The starting design was a nanobody modelled against a protein from prophage PssSM-03 of Gammaproteobacteria, with all three CDR loops resting on a mostly helical surface.

Target sequence: MSTVFDMDLFLTGVLTGSHTTRQRHLRQAKAIQTAIAERWQRDNPWTWQRKHLSWFLNHHLNQHTQSTRYYYLLTMQLLTRRLGKSWQFNL

Starting nanobody: QVQLVETGGGLVQPGGSLRLSCTASGFTYSDAYEYWVRQAPGKGLEWLSEIDDDGSDISYADSVKGRFTISRDNAKNTLYLQMNSLQPDDTAVYFCAKEAPPSPDNLDARLYWGQGTQVTVSS

Predicted starting complex, target first:
């Protein structure tokens, strides 16, 4: 049985825009997935809490520029929308 | 007005190398992501690589990983693609692209594209 959660399928219904923009969102979502799985052993977004995404933005991305963190924030908004949550995040 | 201009294409033998450049004007280089994309004859667009504004977030398509290197020089507003170990199936028009800054209310970023530069790998 595979334990790899399919992020491509998970986001299919919420991804919009050009092919390049959709690929950036997918790559960033997979980076978030990997980081949360490594830190918290949760590769399935349905098991995530707000604190996991907040940690990613404010701790994991600490060394990145504000511009890069803003682009990740947009991907986190897609993830939150797909999860049916109303979570808010601050840069 | 935003403009992207690619240079550095040409004819190269298999196993050869080329360095592509993309010079930007009309916006600051502090916007996060730029891309290299190619289109082989009769094929669709293929995303190759992306880089963020300070070079700390870089990704490659599996087809070019280990052979191609993306980089940027913000002082020159220039994006680079170093292409090594070129093979005939790397023959394509190569484009750089840059997203217009998206907003929380509109996640569909508009892309600015260069005109492209032809790379031909042939013996």
């Amino acid at each position: 049985m595979s334990t790899v959660f399919d992020m491509d399928l998970f986001l299919t219904g919420v991804l919009t825009g050009s092919h390049t923009t959709r690929q950036r969102h997918l790559r960033q979502a997979k980076a978030i997935q990997t980081a949360i799985a490594e830190r918290w052993q949760r590769d399935n977004p349905w098991t995530w809490q707000r604190k996991h995404l907040s940690w990613f933005l404010n701790h994991h991305l600490n060394q990145h520029t504000q511009s890069t963190r803003y682009y990740y924030l947009l991907t986190m908004q897609l993830l939150t929308r797909r999860l049916g949550k109303s979570w808010q995040f601050n840069l | 007005q935003v403009q992207l201009v690619e240079t550095g294409g040409g004819l190269v033998q298999p196993g050869g190398s080329l360095r592509l450049s993309c010079t930007a004007s009309g916006f600051t280089y502090s916007d996060a992501y730029e891309y290299w994309v190619r289109q082989a004859p009769g094929k669709g667009l293929e995303w190759l690589s992306e880089i963020d504004d300070d070079g700390s977030d870089i990704s490659y398509a599996d087809s070019v990983k280990g052979r191609f290197t993306i980089s940027r020089d913000n002082a020159k507003n220039t994006l680079y693609l170093q292409m090594n170990s070129l093979q005939p199936d790397d023959t394509a028009v190569y484009f750089c692209a840059k997203e217009a800054p998206p907003s929380p209310d509109n996640l569909d970023a508009r892309l600015y594209w260069g005109q492209g530069t032809q790379v031909t790998v042939s013996s």

Residues are numbered sequentially along each chain, not by an antibody scheme. In CDR1, Y33 lay against the target's R24 and Y71 and hydrogen-bonded to its Q28. The binder's E50 and D57 formed salt bridges with target R27, and its E99 with target R24. From CDR3, P102 and L107 covered a hydrophobic patch made by the target's Y71, L74 and L78.

All structures and binding effects described here were predicted by computation, and none was measured.

## Candidate 1

D57→P + L107→Q scored far below the starting design. Binder D57 had held target R27 and Y72, while L107 had rested on target L74 and L78. The variant could not be placed reliably, and losing either the charge or the hydrophobic contact may have been responsible.

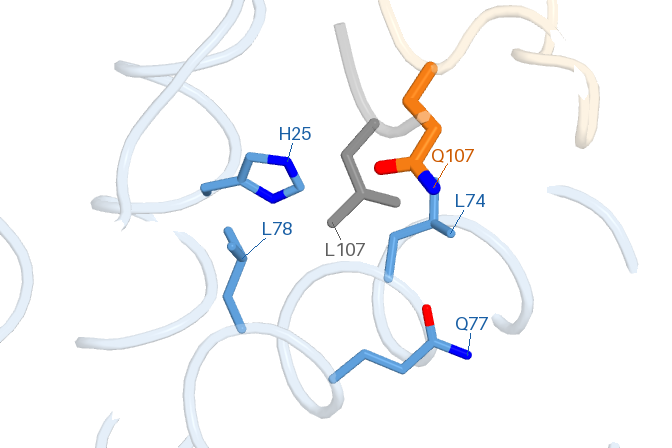
L107→Q near target L74 and L78, with the old side chain gray, the new one orange and target residues blue. Dashes in these pictures mark polar contacts in a single prediction; the text follows the consensus of the predictions, so the two can differ.

## Candidate 2

With D105→R, predicted binding was essentially unchanged. Neither side chain made a lasting contact with the target, which probably explains why this CDR3 position tolerated a charge reversal.

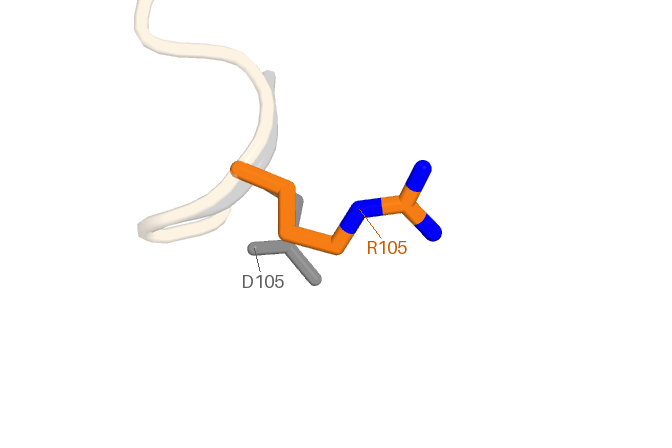
D105→R, with no target residue close enough to draw.

## Candidate 3

A32→N + S59→T came out about level in the prediction. In CDR1, N32 added a hydrogen bond to target S67 and packed against target Y71, which alanine had only grazed. T59 kept serine's contact with target R27. Elsewhere, binder D108 traded hydrogen bonds to target T16 and G17 for one to the backbone of target S18.

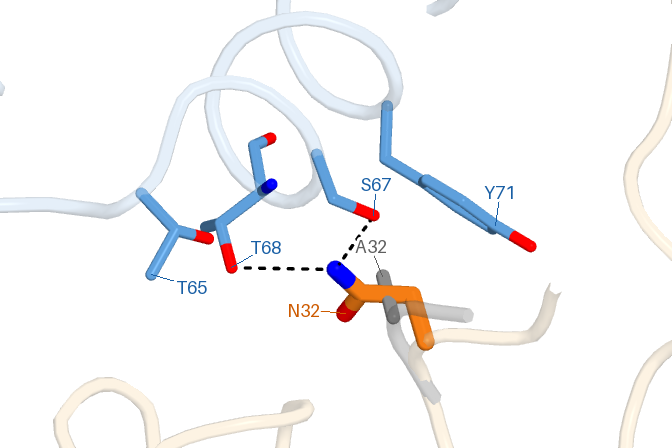
A32→N beside target S67 and Y71.

## Candidate 4

S56→G + P101→F scored about the same as the start. Binder position 56 still only brushed target H64. F101 gained packing against target Y70, but neighboring P102 lost its backbone hydrogen bond to that tyrosine, so gain and loss may have cancelled.

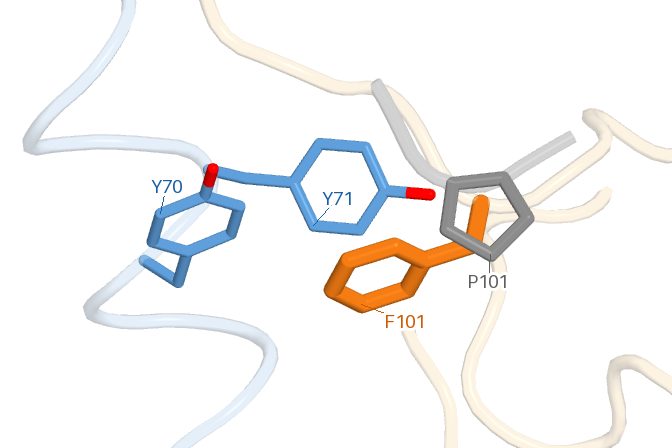
P101→F beside target Y70 and Y71.

## Candidate 5

Y33→D + D108→S was strongly disfavored by the calculation, which found no dependable binding position. The pair removed the ring lying against target R24 and Y71, along with the carboxylate bonded to the target's T16–G17 loop. Aspartate could hardly replace that aromatic surface, although this candidate did not separate the two effects.

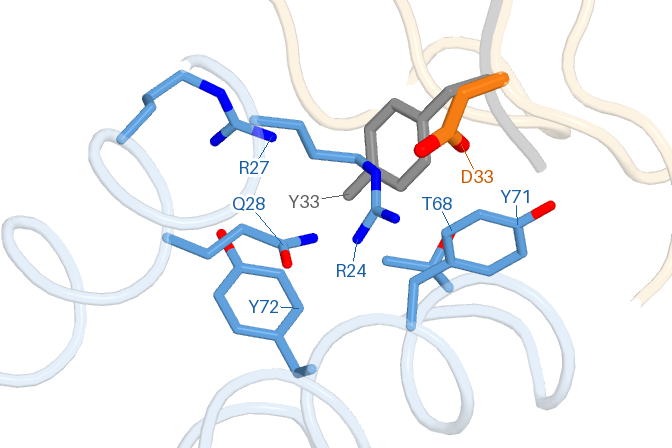
Y33→D laid onto the earlier design's pose, near target R24, Q28 and Y71.

## Candidate 6

Y33→I + L107→W sharply reduced predicted binding, leaving the new contacts uncertain. Isoleucine could not supply tyrosine's hydrogen bond to target Q28, and tryptophan may have been too bulky for leucine's place on target L74 and L78.

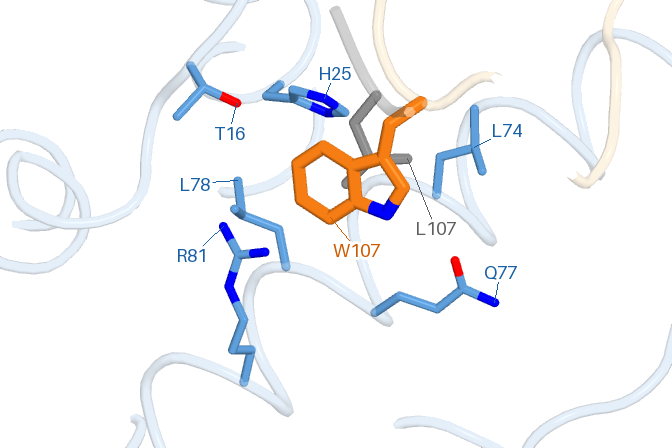
L107→W among target H25, L74, L78 and R81.

## Candidate 7

E50→Y + D108→H came out far behind in the prediction, without a trustworthy arrangement of the complex. Two acids went at once: E50 had paired with target R27, and D108 had bonded to target T16 and G17. Lost charge or the bulk of the new rings could have mattered.

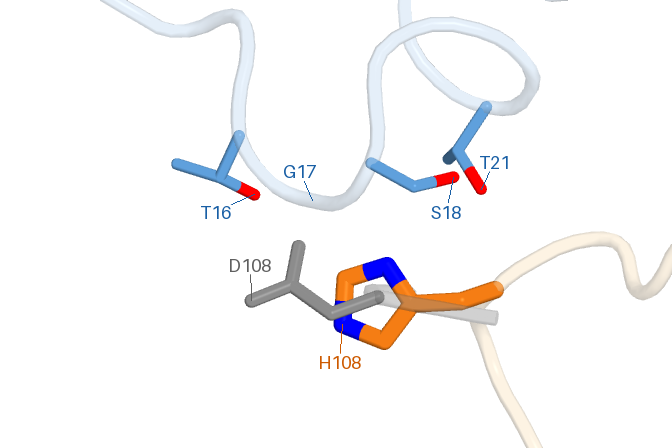
D108→H near target T16, G17 and S18.

## Candidate 8

A32→S + D57→S scored far below the start and had no settled placement. Binder A32 had made little contact, so suspicion fell on the loss of D57's salt bridge to target R27 and hydrogen bond to target Y72, though neither substitution was tried alone.

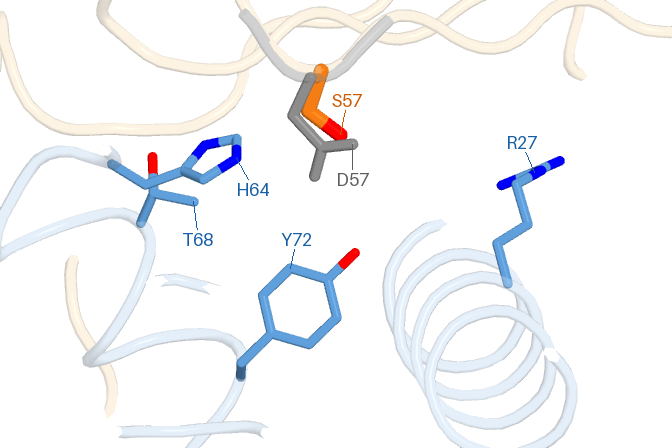
D57→S beside target R27 and Y72.

## Candidate 9

For D52→E + S56→T, predicted binding was greatly reduced and the interface could not be modelled with confidence. Binder D52 had hydrogen-bonded to target T68, with S56 skimming target H64. Each substitution added a carbon, perhaps more than this part of CDR2 could accommodate.

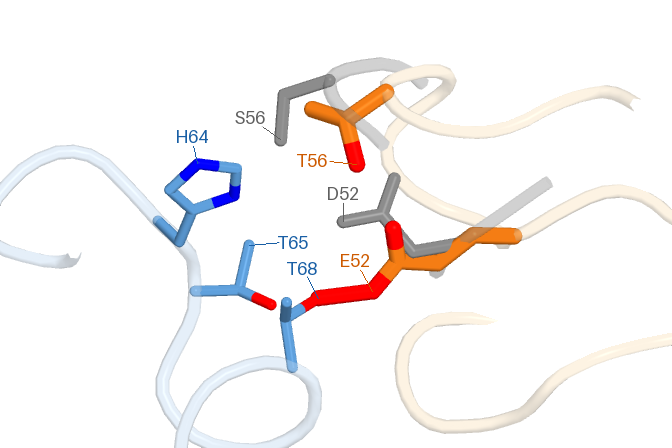
D52→E + S56→T near target H64, T65 and T68.

## Candidate 10

D52→N + D105→R scored above the starting design. N52 kept the hydrogen bond to target T68, and R105 still had no steady partner. Since D105→R alone had been neutral, D52→N was the likelier cause, perhaps because an uncharged amide costs less to bury than a carboxylate. The gain came despite lost hydrogen bonds to target Y70 and T16, and both substitutions were carried forward in the best design so far.

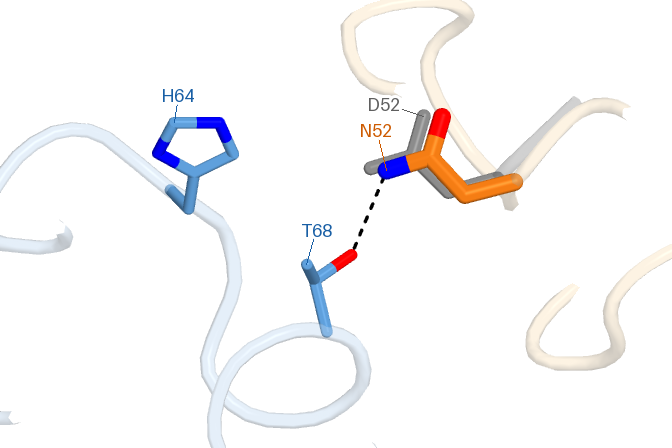
D52→N beside target H64 and T68.

## Candidate 11

D31→N + D57→S fell behind the best design so far in the prediction. N31 stayed against target S67 and made a backbone hydrogen bond to it, but S57 let go of target R27 and Y72, and binder S59 also lost hold of that arginine. This again suggested a useful role for the acid at 57.

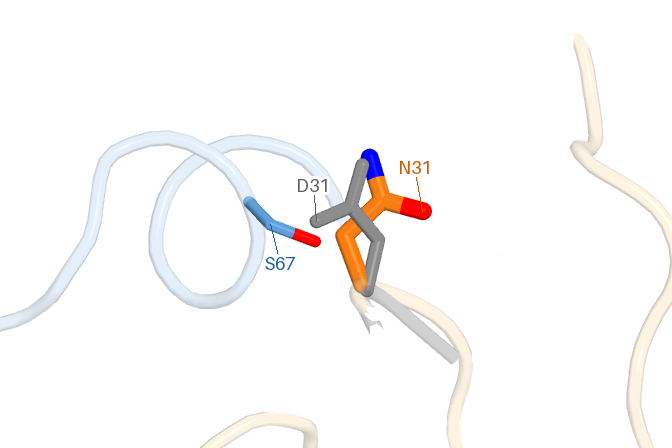
D31→N next to target S67.

## Candidate 12

Y29→F improved predicted binding and was kept. Neither ring made steady contact with the target, so removing the hydroxyl presumably acted indirectly, perhaps through the shape of CDR1. Elsewhere, binder W47, D53 and E99 gained contacts with target T20, S67 and T21 respectively, while some others slipped, including D57's packing on target Y72.

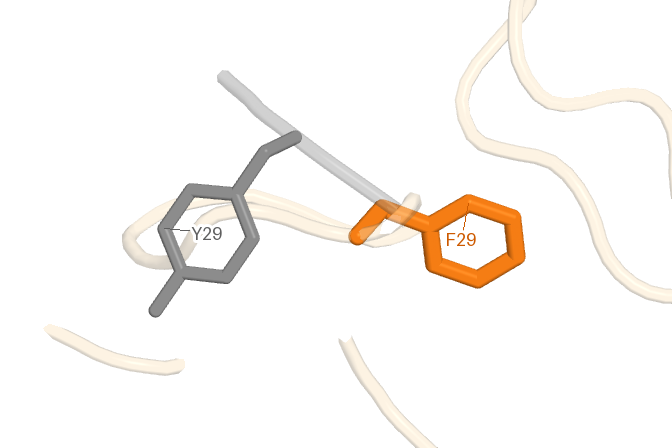
Y29→F, with no target residue within drawing range.

## Candidate 13

D53→T + D54→N scored level with the best design so far and was not kept. T53 preserved the hydrogen bonds to target T65 and T68, and N54 still leaned on target T65. These hydroxyl-bearing partners apparently did not need negative charge from CDR2.

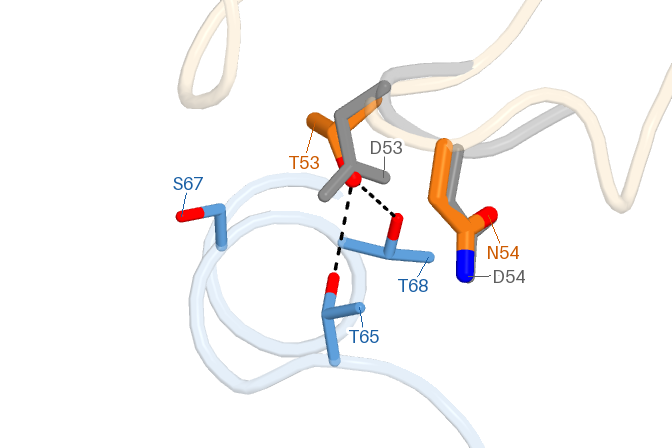
D53→T + D54→N alongside target T65, S67 and T68.

## Candidate 14

L107→F + D108→S made little difference to predicted binding, and neither was retained. F107 lay against target H25 and L74, where leucine had covered L74 and L78. S108 gave up the contacts with target T16 and G17. Those looked dispensable here, pointing toward Y33→D as the larger problem in candidate 5.

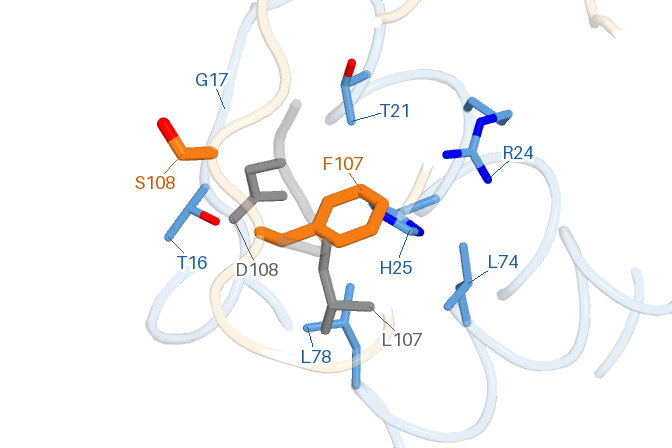
L107→F + D108→S near target T16, G17, H25 and L74.

## Candidate 15

E99→Q + D108→R was heavily disfavored by the calculation, and no reliable complex emerged. Glutamine could not reproduce E99's salt bridge with target R24, while arginine put a long, positive side chain where D108 had met target T16 and G17. Either could have been unwelcome on this arginine-rich face.

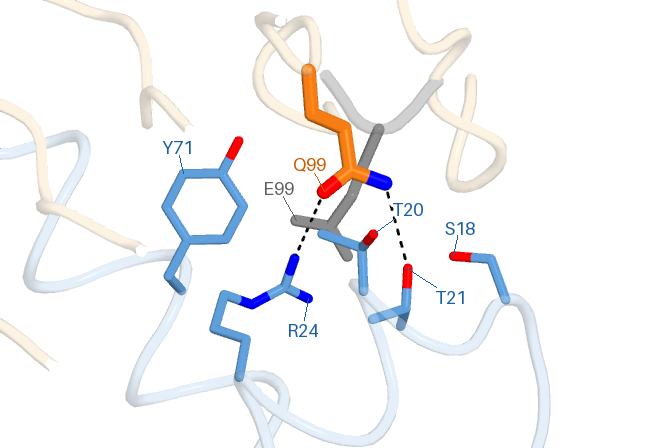
E99→Q near target T21 and R24.

## Candidate 16

N52→Y + S59→G scored far below the best design so far, with its placement unresolved. Tyrosine may have been too large for the spot where N52 bonded to target T68, and glycine removed the side chain that had touched target R27.

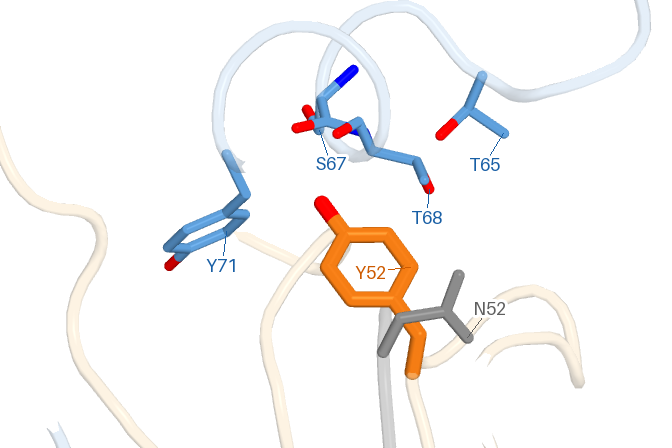
N52→Y among target T65, T68 and Y71.

## Candidate 17

With D53→S + L107→R, predicted binding dropped steeply. S53 retained hydrogen bonds to target T65 and T68 and added one to target S67. R107, however, lost leucine's packing on target L74 and L78 and brought its positive charge close to target R81, making it the more plausible cause.

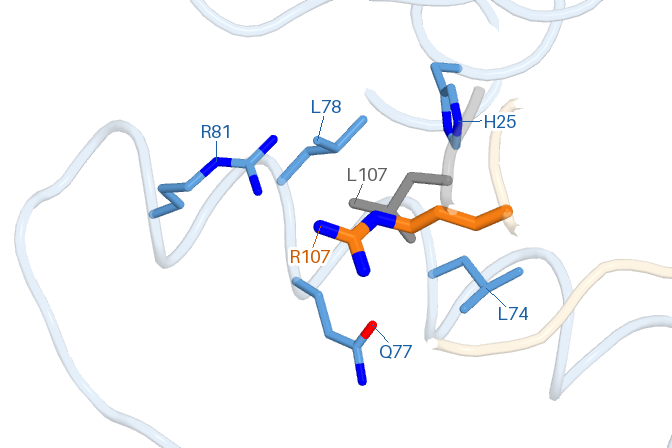
L107→R near target L74, L78 and R81.

## Candidate 18

L111→I was neither favored nor disfavored by the calculation, so leucine stayed. Both isomers rested against target S18 and T20, suggesting that this CDR3 contact was insensitive to where the side chain branched.

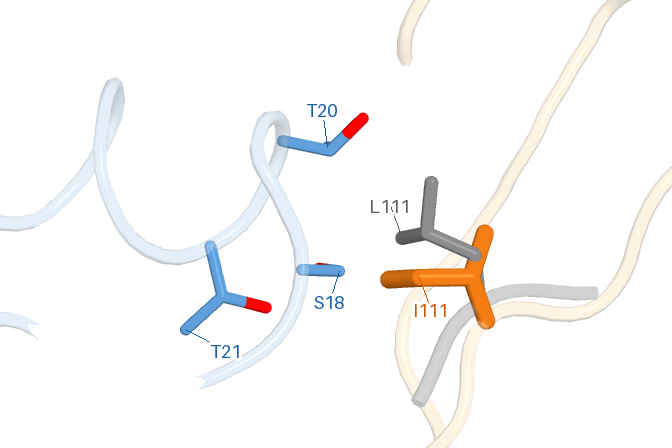
L111→I beside target S18, T20 and T21.

## Candidate 19

G55→S + P101→F came out ahead in the prediction, and both were kept. Neither position contacted the target steadily before or after, so the contacts did not explain the gain. Replacing glycine and proline can alter a loop's preferred shape, but neither substitution could be credited alone.

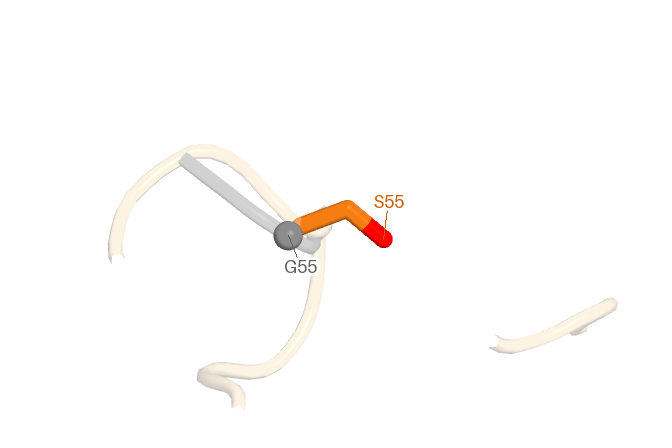
G55→S, with no target residue near enough to show.

## The final design

Candidate 19 was the best overall and scored far above the start, with a confidently predicted interface. It carried Y29→F + D52→N + G55→S + P101→F + D105→R.

Final nanobody: QVQLVETGGGLVQPGGSLRLSCTASGFTFSDAYEYWVRQAPGKGLEWLSEINDDSSDISYADSVKGRFTISRDNAKNTLYLQMNSLQPDDTAVYFCAKEAFPSPRNLDARLYWGQGTQVTVSS

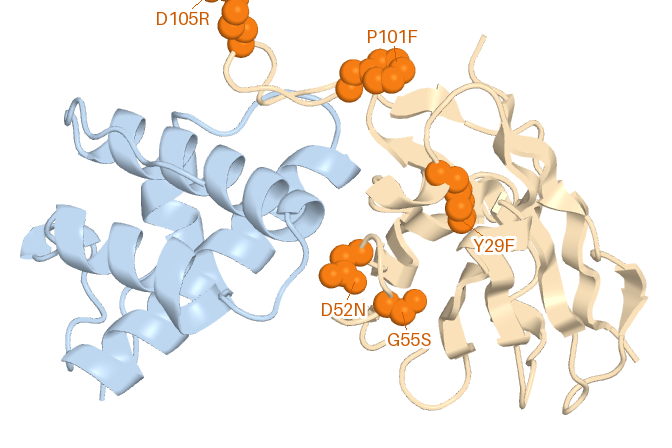
The final complex, with the target pale blue, the binder pale orange and side chains that differ from the start as orange spheres.

## What this target wants

The predictions favored keeping the original core: aromatic Y33 against target R24 and Y71, acidic E50 and E99 opposite target R27 and R24, and a hydrophobic residue at 107, leucine or phenylalanine, joining P102 on the patch around target L74. Facing target T65 and T68, they favored compact polar side chains, with asparagine preferred at binder position 52 and charge apparently optional at 53 and 54. Away from the interface, phenylalanine was favored over tyrosine at 29.

The calculation disfavored candidates that removed the binder's Y33, E50 or E99, enlarged position 52, or put glutamine or arginine at 107. Those replacing D57 also fell behind, although it was not among the final design's steady contacts. All these warnings came from paired substitutions, so the blame on any single position remains an inference.